Biochemist: The target is glucose-6-phosphate isomerase from Eubacteriales, possibly just one domain of it: MRIVFDDIKESLAPNFKGGEKSFASRAYSDGKNKMMKGRLVPGASIGLHRHEGNCEMIYVLEGSGKMLYDGGEERLSAGDFHYCPEGHEHSFINDGDRDLVFIAVVPAQ

The starting binder is an antibody Fv, numbered sequentially along each chain: VH: EVQLLESGGGLVQPGGSLRLSCAASGLTFSSYAMTWVRQAPGKGLEWVSGIRSNGDKTYYADSVKGRFTISRDNSKNTLYLQMNSLRAEDTAVYYCAKNRLGGQFLDYWGQGTLVTVSS VL: DIQMTQSPSSLSASVGDRVTITCRSSQGIFSLLAWYQQKPEKAPQSLIYAASRLASGVPSRFSGSGSGTDFTLTISNLQPEDFATYYCQQQFKLPSTFGGGTKVEIK

Predicted complex (target, then binder):
């Protein structure tokens, strides 16, 4: 099935997972998988959270950000892919001056 | 219960080497990043080095970079710190600590092992 | 490196008191701040992560607040076992850095 994110209304989640500002997303979920196009404005973040019963895969479309993951940090920019396995925690932070736009998939495990 | 037990500390001359070990139990060791933190006598805490859960990336404070090597053996549930070219300012209690998944929060700490660098 | 400034460096208090310790970072760290307790001759123990979340087994008389650069640890109804040194830690950027500590002493 084809999913057209531009046909899905963007929703704002303030302080998502205890993060700063809001997480903007366009999401489709079928009960097993959540698929979304996400956006973090400068200074916004998704707070530290653990994946249980699922994992998360993120592909960056635009901008850059810092990912806190597995006791370290990684810079992700357009074209980079991040994988958070089940049982791990991560936080995605837009510490830059541009919108951070990405695709995220959260499959059940 | 998570338990971390450091060993390998002792007295060493400047320029010498020591290898610290941290034996971990009560956890799935391979699921967690690990960190070394040190505390000089009468002083505060200093982050020294960190390693990812699978060992594929390592991180160091500038004060120890090039002299210290963090490593882990997940089959033995053991974290290591190889300390070379030791200096008097490396004198400290060295703590092994377990990262909570995803960040630099250190949710469990060992009792520490004393390293003294003195001529 | 991100410098962490704790204040006060020491304080005297009585059992039952309310104590507030502050921690300031040299730059914004979002809410990525932890607090640790250390008793003499002992290893540090975890108290609070992500500025305000209690670690497992920590009594509810401990609380944390703040975001950005200014953070507080509050101990309400101080108990005899709470006389210790407290450290903050920024969790935003490596190398991770600690504050200089705040010693809480019996009055």
């Amino acid at each position: 099935m084809r999913i057209v994110f531009d046909d899905i209304k963007e929703s704002l989640a303030p302080n998502f997972k205890g993060g700063e500002k809001s997480f903007a997303s366009r999401a489709y979920s079928d009960g097993k998988n959540k698929m979304m196009k996400g956006r973090l404005v400068p200074g916004a973040s998704i707070g530290l959270h653990r994946h249980e019963g699922n994992c998360e895969m993120i592909y960056v479309l635009e901008g850059s950000g810092k990912m806190l993951y597995d006791g370290g940090e990684e810079r992700l920019s357009a074209g980079d892919f991040h994988y958070c396995p089940e049982g791990h925690e991560h936080s995605f932070i837009n510490d830059g001056d541009r919108d951070l736009v990405f695709i995220a998939v959260v499959p059940a495990q | 219960e998570v338990q971390l037990l450091e060993s390998g500390g002792g007295l060493v001359q400047p320029g010498g080497s020591l290898r610290l070990s941290c034996a971990a139990s009560g956890l799935t060791f391979s699921s967690y990043a690990m960190t070394w933190v040190r505390q000089a006598p009468g002083k505060g805490l200093e982050w020294v080095s960190g390693i990812r859960s699978n060992g594929d990336k390592t991180y160091y404070a500038d004060s120890v970079k090039g002299r210290f090597t963090i490593s882990r053996d997940n089959s033995k549930n053991t974290l290591y710190l190889q300390m070379n070219s030791l200096r008097a300012e490396d004198t400290a209690v060295y703590y092994c600590a377990k990262n909570r998944l995803g960040g630099q929060f250190l949710d469990y700490w060992g009792q520490g092992t004393l390293v003294t660098v003195s001529s | 490196d991100i410098q962490m400034t704790q204040s006060p460096s020491s304080l005297s208090a009585s059992v039952g008191d309310r104590v507030t310790i502050t921690c300031r970072s040299s730059q914004g760290i979002f809410s990525l701040l932890a607090w640790y307790q250390q008793k003499p001759e002992k290893a540090p123990q975890s108290l609070i992560y992500a500025a305000s979340r209690l670690a497992s087994g920590v009594p509810s008389r401990f609380s944390g607040s703040g975001s950005g650069t200014d953070f507080t640890l509050t101990i309400s109804n101080l108990q005899p076992e709470d006389f210790a040194t407290y450290y903050c830690q920024q969790q935003f950027k490596l190398p991770s850095t600690f504050g200089g500590g705040t010693k809480v002493e019996i009055k």

Where does it sit?

Structural biologist: Mainly over the target's stretch from K66 to E74, mostly strand with a loop at D70 and G71. The site also takes in target E20, G43 to S45, L48, G87 to E89 and I93. Every structure and outcome here is computed, and none is measured.

Biochemist: The first trial is VH G102->P in CDR-H3, where the glycine forms a backbone hydrogen bond with target Y69. How does it compare with the parent, our best design so far?

Structural biologist: It comes out behind in the prediction. Proline loses that bond and only grazes target E89. The loop probably depends on glycine's small size and flexibility to lie against the target.

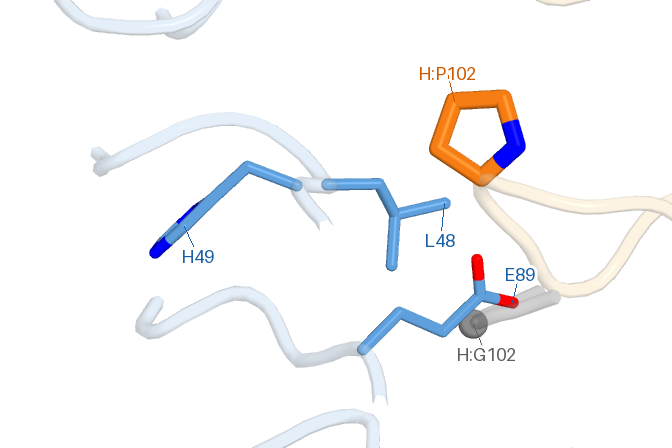
VH G102->P near target L48, H49 and E89, with the old binder laid onto the new pose; the old side chain is gray, the new one orange and the target blue. The close-ups each come from a single predicted structure, whose polar contacts are dashed; the description keeps to bonds found in a majority of the models.

Biochemist: What about VH R100->S with VH G102->Y? The arginine forms a salt bridge with target E89, and the glycine has its bond to Y69.

Structural biologist: The pair is far less likely to bind, by the model, and cannot be placed reliably. Losing the charge or crowding the loop could each be responsible.

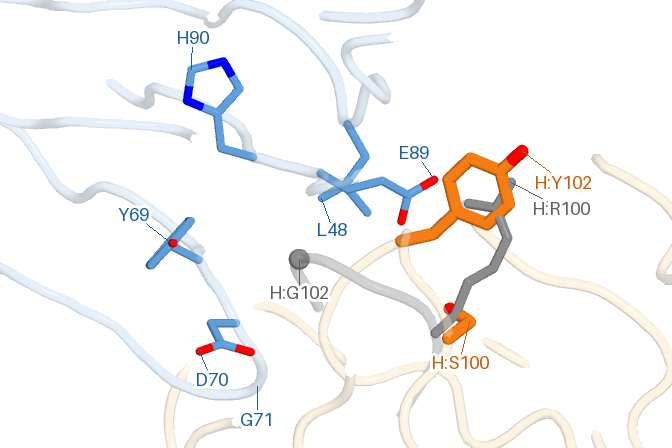
VH R100->S and G102->Y laid onto the parent's pose, near target L48, Y69 to G71, E89 and H90.

Biochemist: Take VH S31->A with VL F30->Y. The CDR-H1 serine brushes target H88, while the CDR-L1 phenylalanine rests against target E20, G43, S45 and I93.

Structural biologist: Predicted affinity is much lower, and the pose is uncertain. One hydroxyl is removed and another added, but the trial cannot tell us which matters.

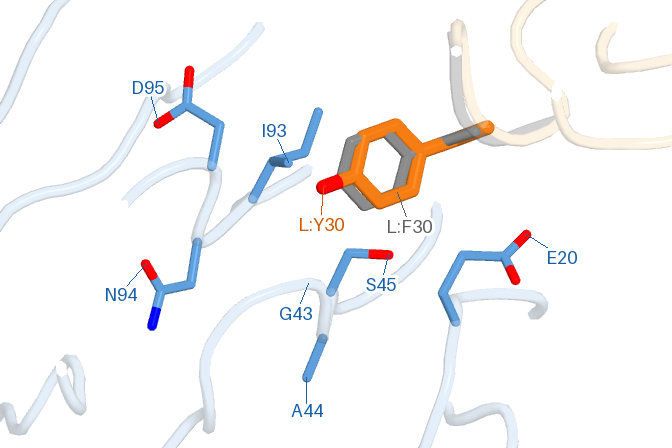
VL F30->Y near target E20, G43 to S45 and I93 to D95.

Biochemist: And VL Q91->N in CDR-L3, where the glutamine scarcely reaches target L68?

Structural biologist: The prediction is about level, so the parent stays. The shorter amide is just as marginal a contact, and VL L94 stops leaning on target G72.

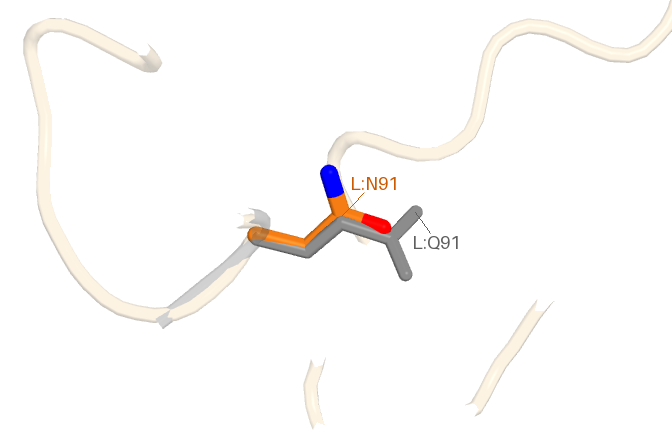
VL Q91->N, with no target residue close enough to draw.

Biochemist: Consider VH Q104->L with VL L94->M. The CDR-H3 glutamine hydrogen-bonds to the backbone of target G71. The CDR-L3 leucine lies against target G72 and E73, bonding to E73 through its own backbone.

Structural biologist: This comes out ahead in the prediction and becomes the parent. VH L104 nestles against target L68, G71 and G72, while VL M94 keeps the E73 contacts. VH G102 now bonds to the backbone of target D70, and VH L101 to that of E89, though VL S31 loses its bond to target E20. A nonpolar side chain plausibly suits the surface made by a leucine and two glycines, but neither replacement is tested alone.

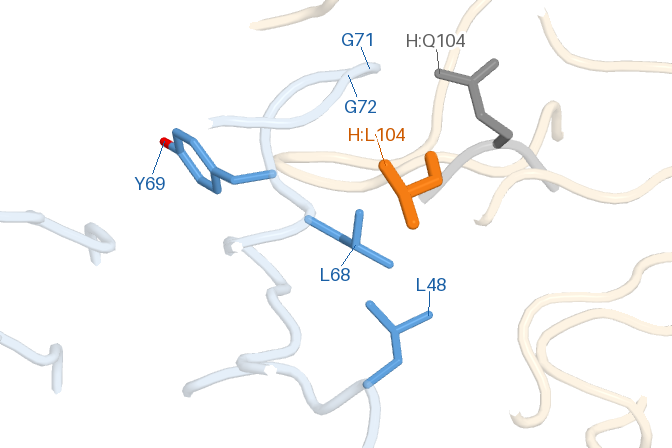
VH Q104->L near target L48, L68, Y69, G71 and G72.

Biochemist: On that parent, what does VH G102->M do, given the glycine's backbone bond with target D70?

Structural biologist: It falls far behind in the prediction. Methionine loses the bond and makes only slight contact with target E89. Its neighbor VH L101 shifts from target G87 toward R50 and E89, suggesting that a side chain here displaces the loop.

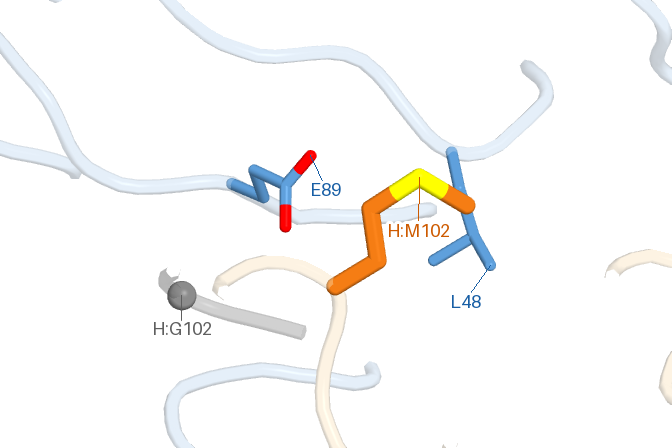
VH G102->M near target L48 and E89, with the old binder laid onto the new pose.

Biochemist: And VH G102->L, replacing the same D70-bonded glycine with a branched side chain?

Structural biologist: Predicted affinity is again much lower, this time without a dependable pose. That fits a position with little tolerance for anything larger than glycine.

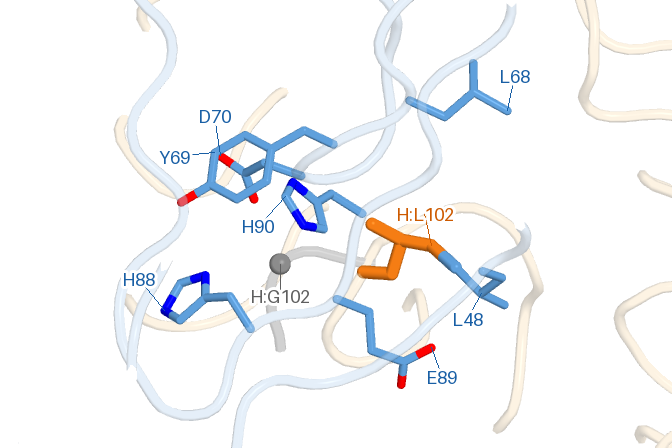
VH G102->L near target L48, L68 to D70 and H88 to H90.

Biochemist: Next door is VH G103->E. That glycine shares a backbone hydrogen bond with target G71.

Structural biologist: By the model, it is far less likely to bind, and no reliable pose emerges. Glutamate probably adds bulk where the backbones approach closely, as well as negative charge near target D70 and E89.

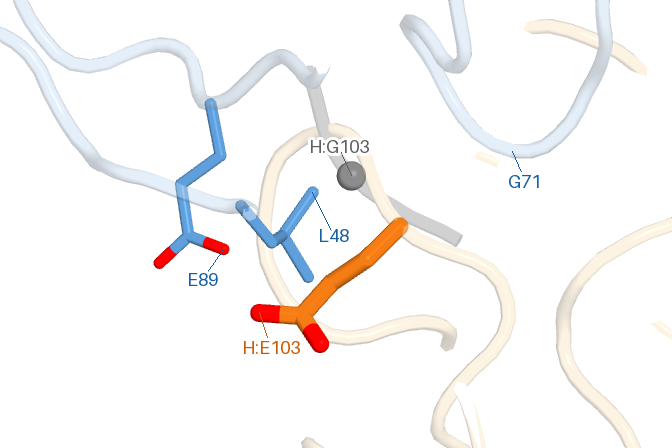
VH G103->E near target L48, G71 and E89.

Biochemist: How about VL F30->K, where the ring covers target E20, G43, S45 and I93?

Structural biologist: Predicted affinity is essentially unchanged, and phenylalanine stays. Lysine lies along E20, S45 and I93 and forms a salt bridge with E20. The charge pair may simply offset the lost ring.

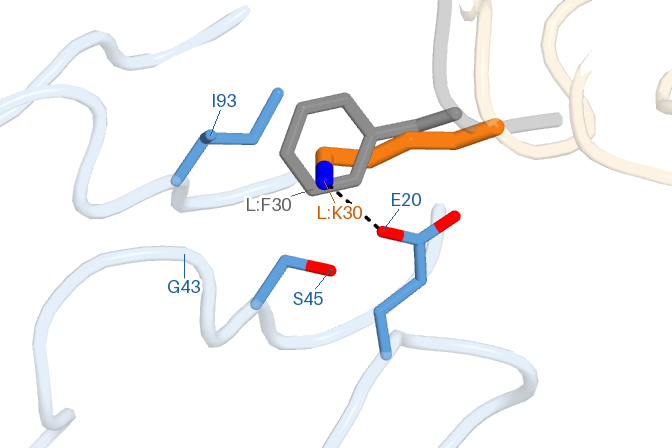
VL F30->K near target E20, G43, S45 and I93.

Biochemist: Then VH R100->K. The arginine both presses against target E89 and pairs with its charge.

Structural biologist: The variant comes out far behind in the prediction. Lysine keeps both interactions, but its charge sits close to target R50, and VH A33 loses contact with target D70. Repulsion may contribute, as may the loss of arginine's broad guanidinium group, though the contacts only partly explain so large a drop.

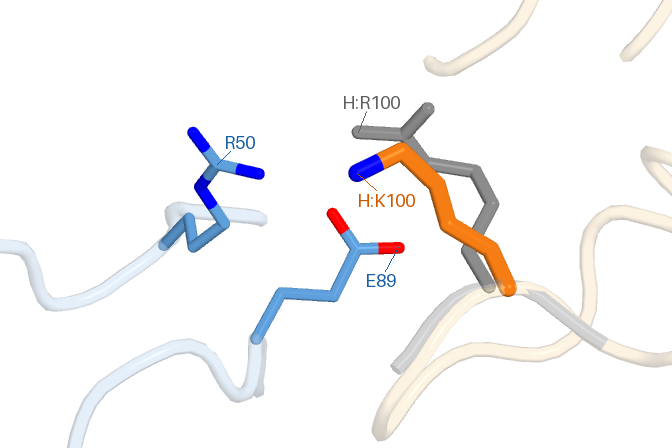
VH R100->K near target R50 and E89.

Biochemist: In CDR-H2, VH S53 hydrogen-bonds to target D70 through both side chain and backbone. What happens with VH S53->D?

Structural biologist: Predicted affinity is far lower. The backbone bond survives, but a carboxylate now faces D70 in place of a hydroxyl donor, so repulsion is the likely cause. VH L101 also loses its bond to target E89, and VH L104 its contact with target L68.

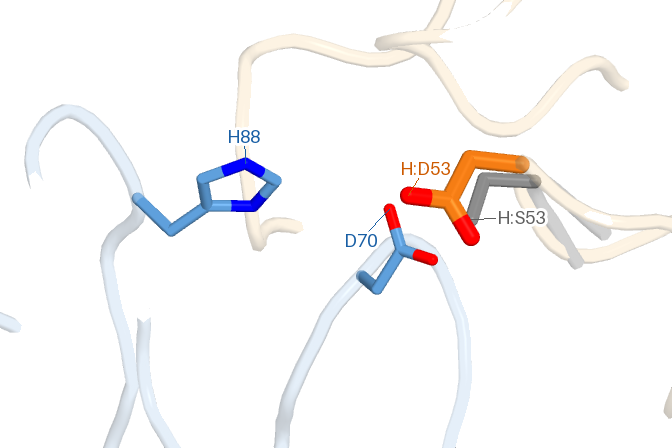
VH S53->D near target D70 and H88.

Biochemist: What of VL M94->H? The methionine lies against target E73 and bonds to it through the backbone.

Structural biologist: It is less likely to bind, by the model. Histidine retains that bond and adds one to the backbone of target G71, but gives up the packing against E73. VH A33 also leaves target D70. The packing may be worth more here than an added polar contact.

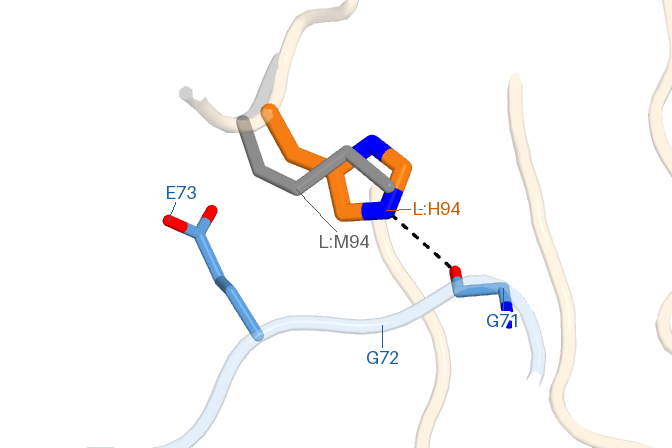
VL M94->H near target G71, G72 and E73.

Biochemist: And histidine in CDR-L1, VL F30->H, at the ring touching target E20, G43, S45 and I93?

Structural biologist: Predicted affinity is higher, and this becomes the parent. Histidine stays against E20 and hydrogen-bonds to S45, while VL S31 gains a bond to the backbone of target G18. A compact polar ring seems to suit this partly polar patch, even without the G43 and I93 contacts.

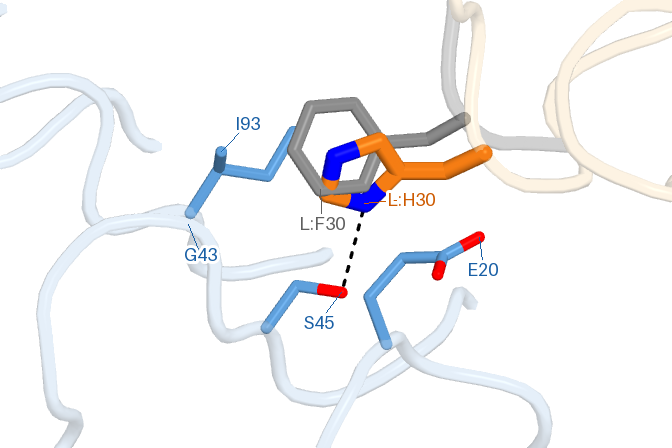
VL F30->H near target E20, G43, S45 and I93.

Biochemist: Back in CDR-H3, VH N99 has only a glancing contact with target G71. How does VH N99->D fare?

Structural biologist: It comes out behind in the prediction. Aspartate is equally peripheral, but VH R100 now sits near the like charge of target R50, and VH R52 no longer packs against target E74. The new charge may disturb the loops indirectly.

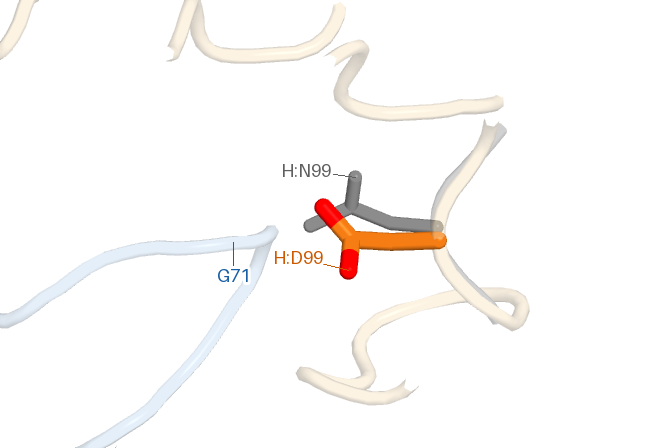
VH N99->D near target G71.

Biochemist: Now VL Q91->N on the current parent, with the glutamine still just brushing target L68?

Structural biologist: This time the design is more likely to bind, by the model, and the replacement is carried forward. Asparagine hardly touches L68 either, so the contacts do not explain the gain. Since it made no difference earlier, its effect may depend on the replacements adopted in between.

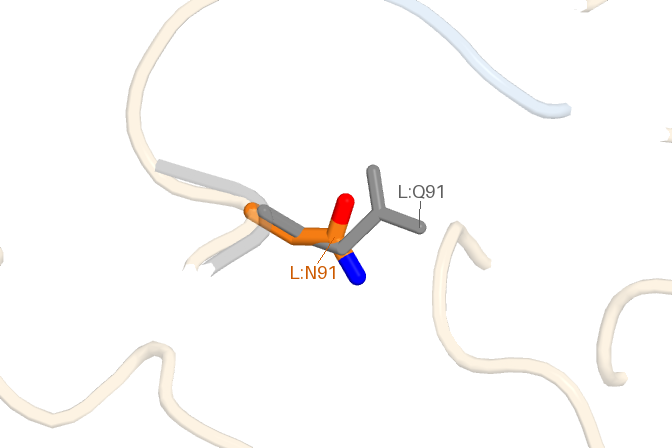
VL Q91->N, with no target residue within drawing range.

Biochemist: What about VH Y32->K in CDR-H1? The tyrosine makes minimal contact with target D70.

Structural biologist: Predicted affinity drops a long way. Lysine finds no stable partner on the target, and CDR-H3 rearranges: VH L101 leaves target G87 and H88 for R50 and E89. Perhaps the tyrosine supports that loop from within the antibody.

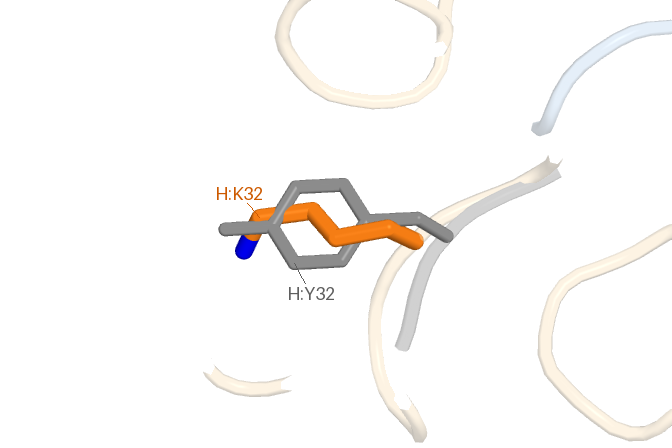
VH Y32->K, with no target residue close enough to draw.

Biochemist: In the framework, VL Y49 rests on target L48. What does VL Y49->F do?

Structural biologist: It is about as likely to bind, by the model, so tyrosine stays. Phenylalanine only skims target L48 and E89, which suggests that neither the hydroxyl nor a snug fit there matters much.

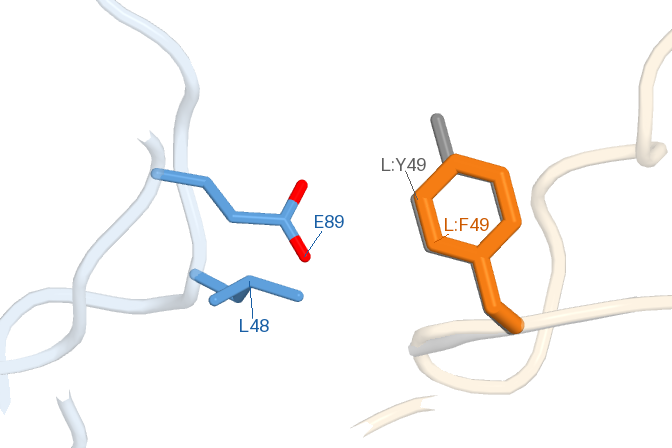
VL Y49->F near target L48 and E89.

Biochemist: Take VH G102->M with VL H30->A. The glycine bonds to the backbone of target D70, and the histidine touches target E20 and bonds to S45.

Structural biologist: Together they come out far behind in the prediction. Methionine keeps the backbone bond this time and lies against target Y69, D70 and H88, but VH L101 loses its bond to target E89. Alanine still touches E20 but cannot bond to S45. The methionine is a suspect, having fared badly alone, although the alanine's share is unknown.

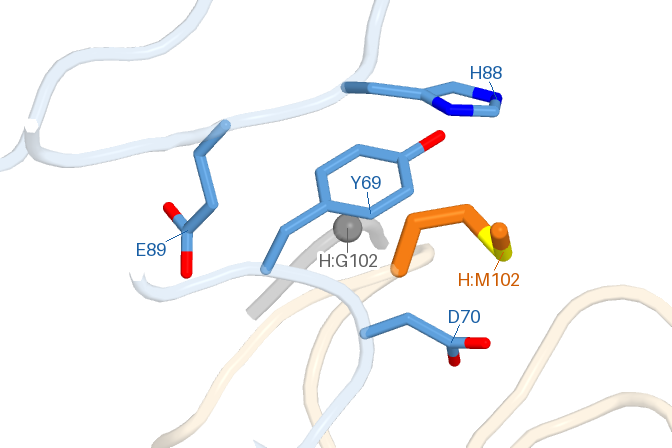
VH G102->M near target Y69, D70, H88 and E89.

Biochemist: Which design is best overall?

Structural biologist: The one carrying VH Q104->L with VL F30->H, Q91->N and L94->M. Its predicted affinity is far higher than the starting design's, and its interface is modelled with confidence: VH: EVQLLESGGGLVQPGGSLRLSCAASGLTFSSYAMTWVRQAPGKGLEWVSGIRSNGDKTYYADSVKGRFTISRDNSKNTLYLQMNSLRAEDTAVYYCAKNRLGGLFLDYWGQGTLVTVSS VL: DIQMTQSPSSLSASVGDRVTITCRSSQGIHSLLAWYQQKPEKAPQSLIYAASRLASGVPSRFSGSGSGTDFTLTISNLQPEDFATYYCQQNFKMPSTFGGGTKVEIK

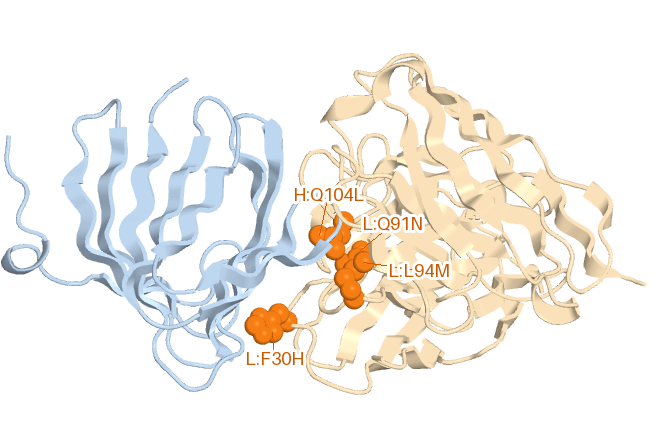
The whole final complex, with the target pale blue, the binder pale orange and the side chains that differ from the start as orange spheres.

Biochemist: So what does this target want from a binder?

Structural biologist: The predictions favor a CDR-H3 that lies close against it, with glycines at VH 102 and 103 bonding to the backbone of target D70 and G71. They favor arginine at VH 100 for target E89 and serine at VH 53 for D70. VH R52, which pairs with target D70 and E74, and VH L101, against G87 to E89, also carry the modelled interface, though neither is varied.

Around that core, they favor leucine at VH 104 over target L68, G71 and G72, together with methionine at VL 94 against E73. A small polar ring suits VL 30, beside target E20 and S45, and asparagine at VL 91 helps in the later setting.

They argue against replacing either glycine, putting an acid at VH 53, 99 or 103, or using lysine at VH 100 or in place of VH Y32. An added contact is no guarantee of a better prediction, especially when the contacts around it are disturbed.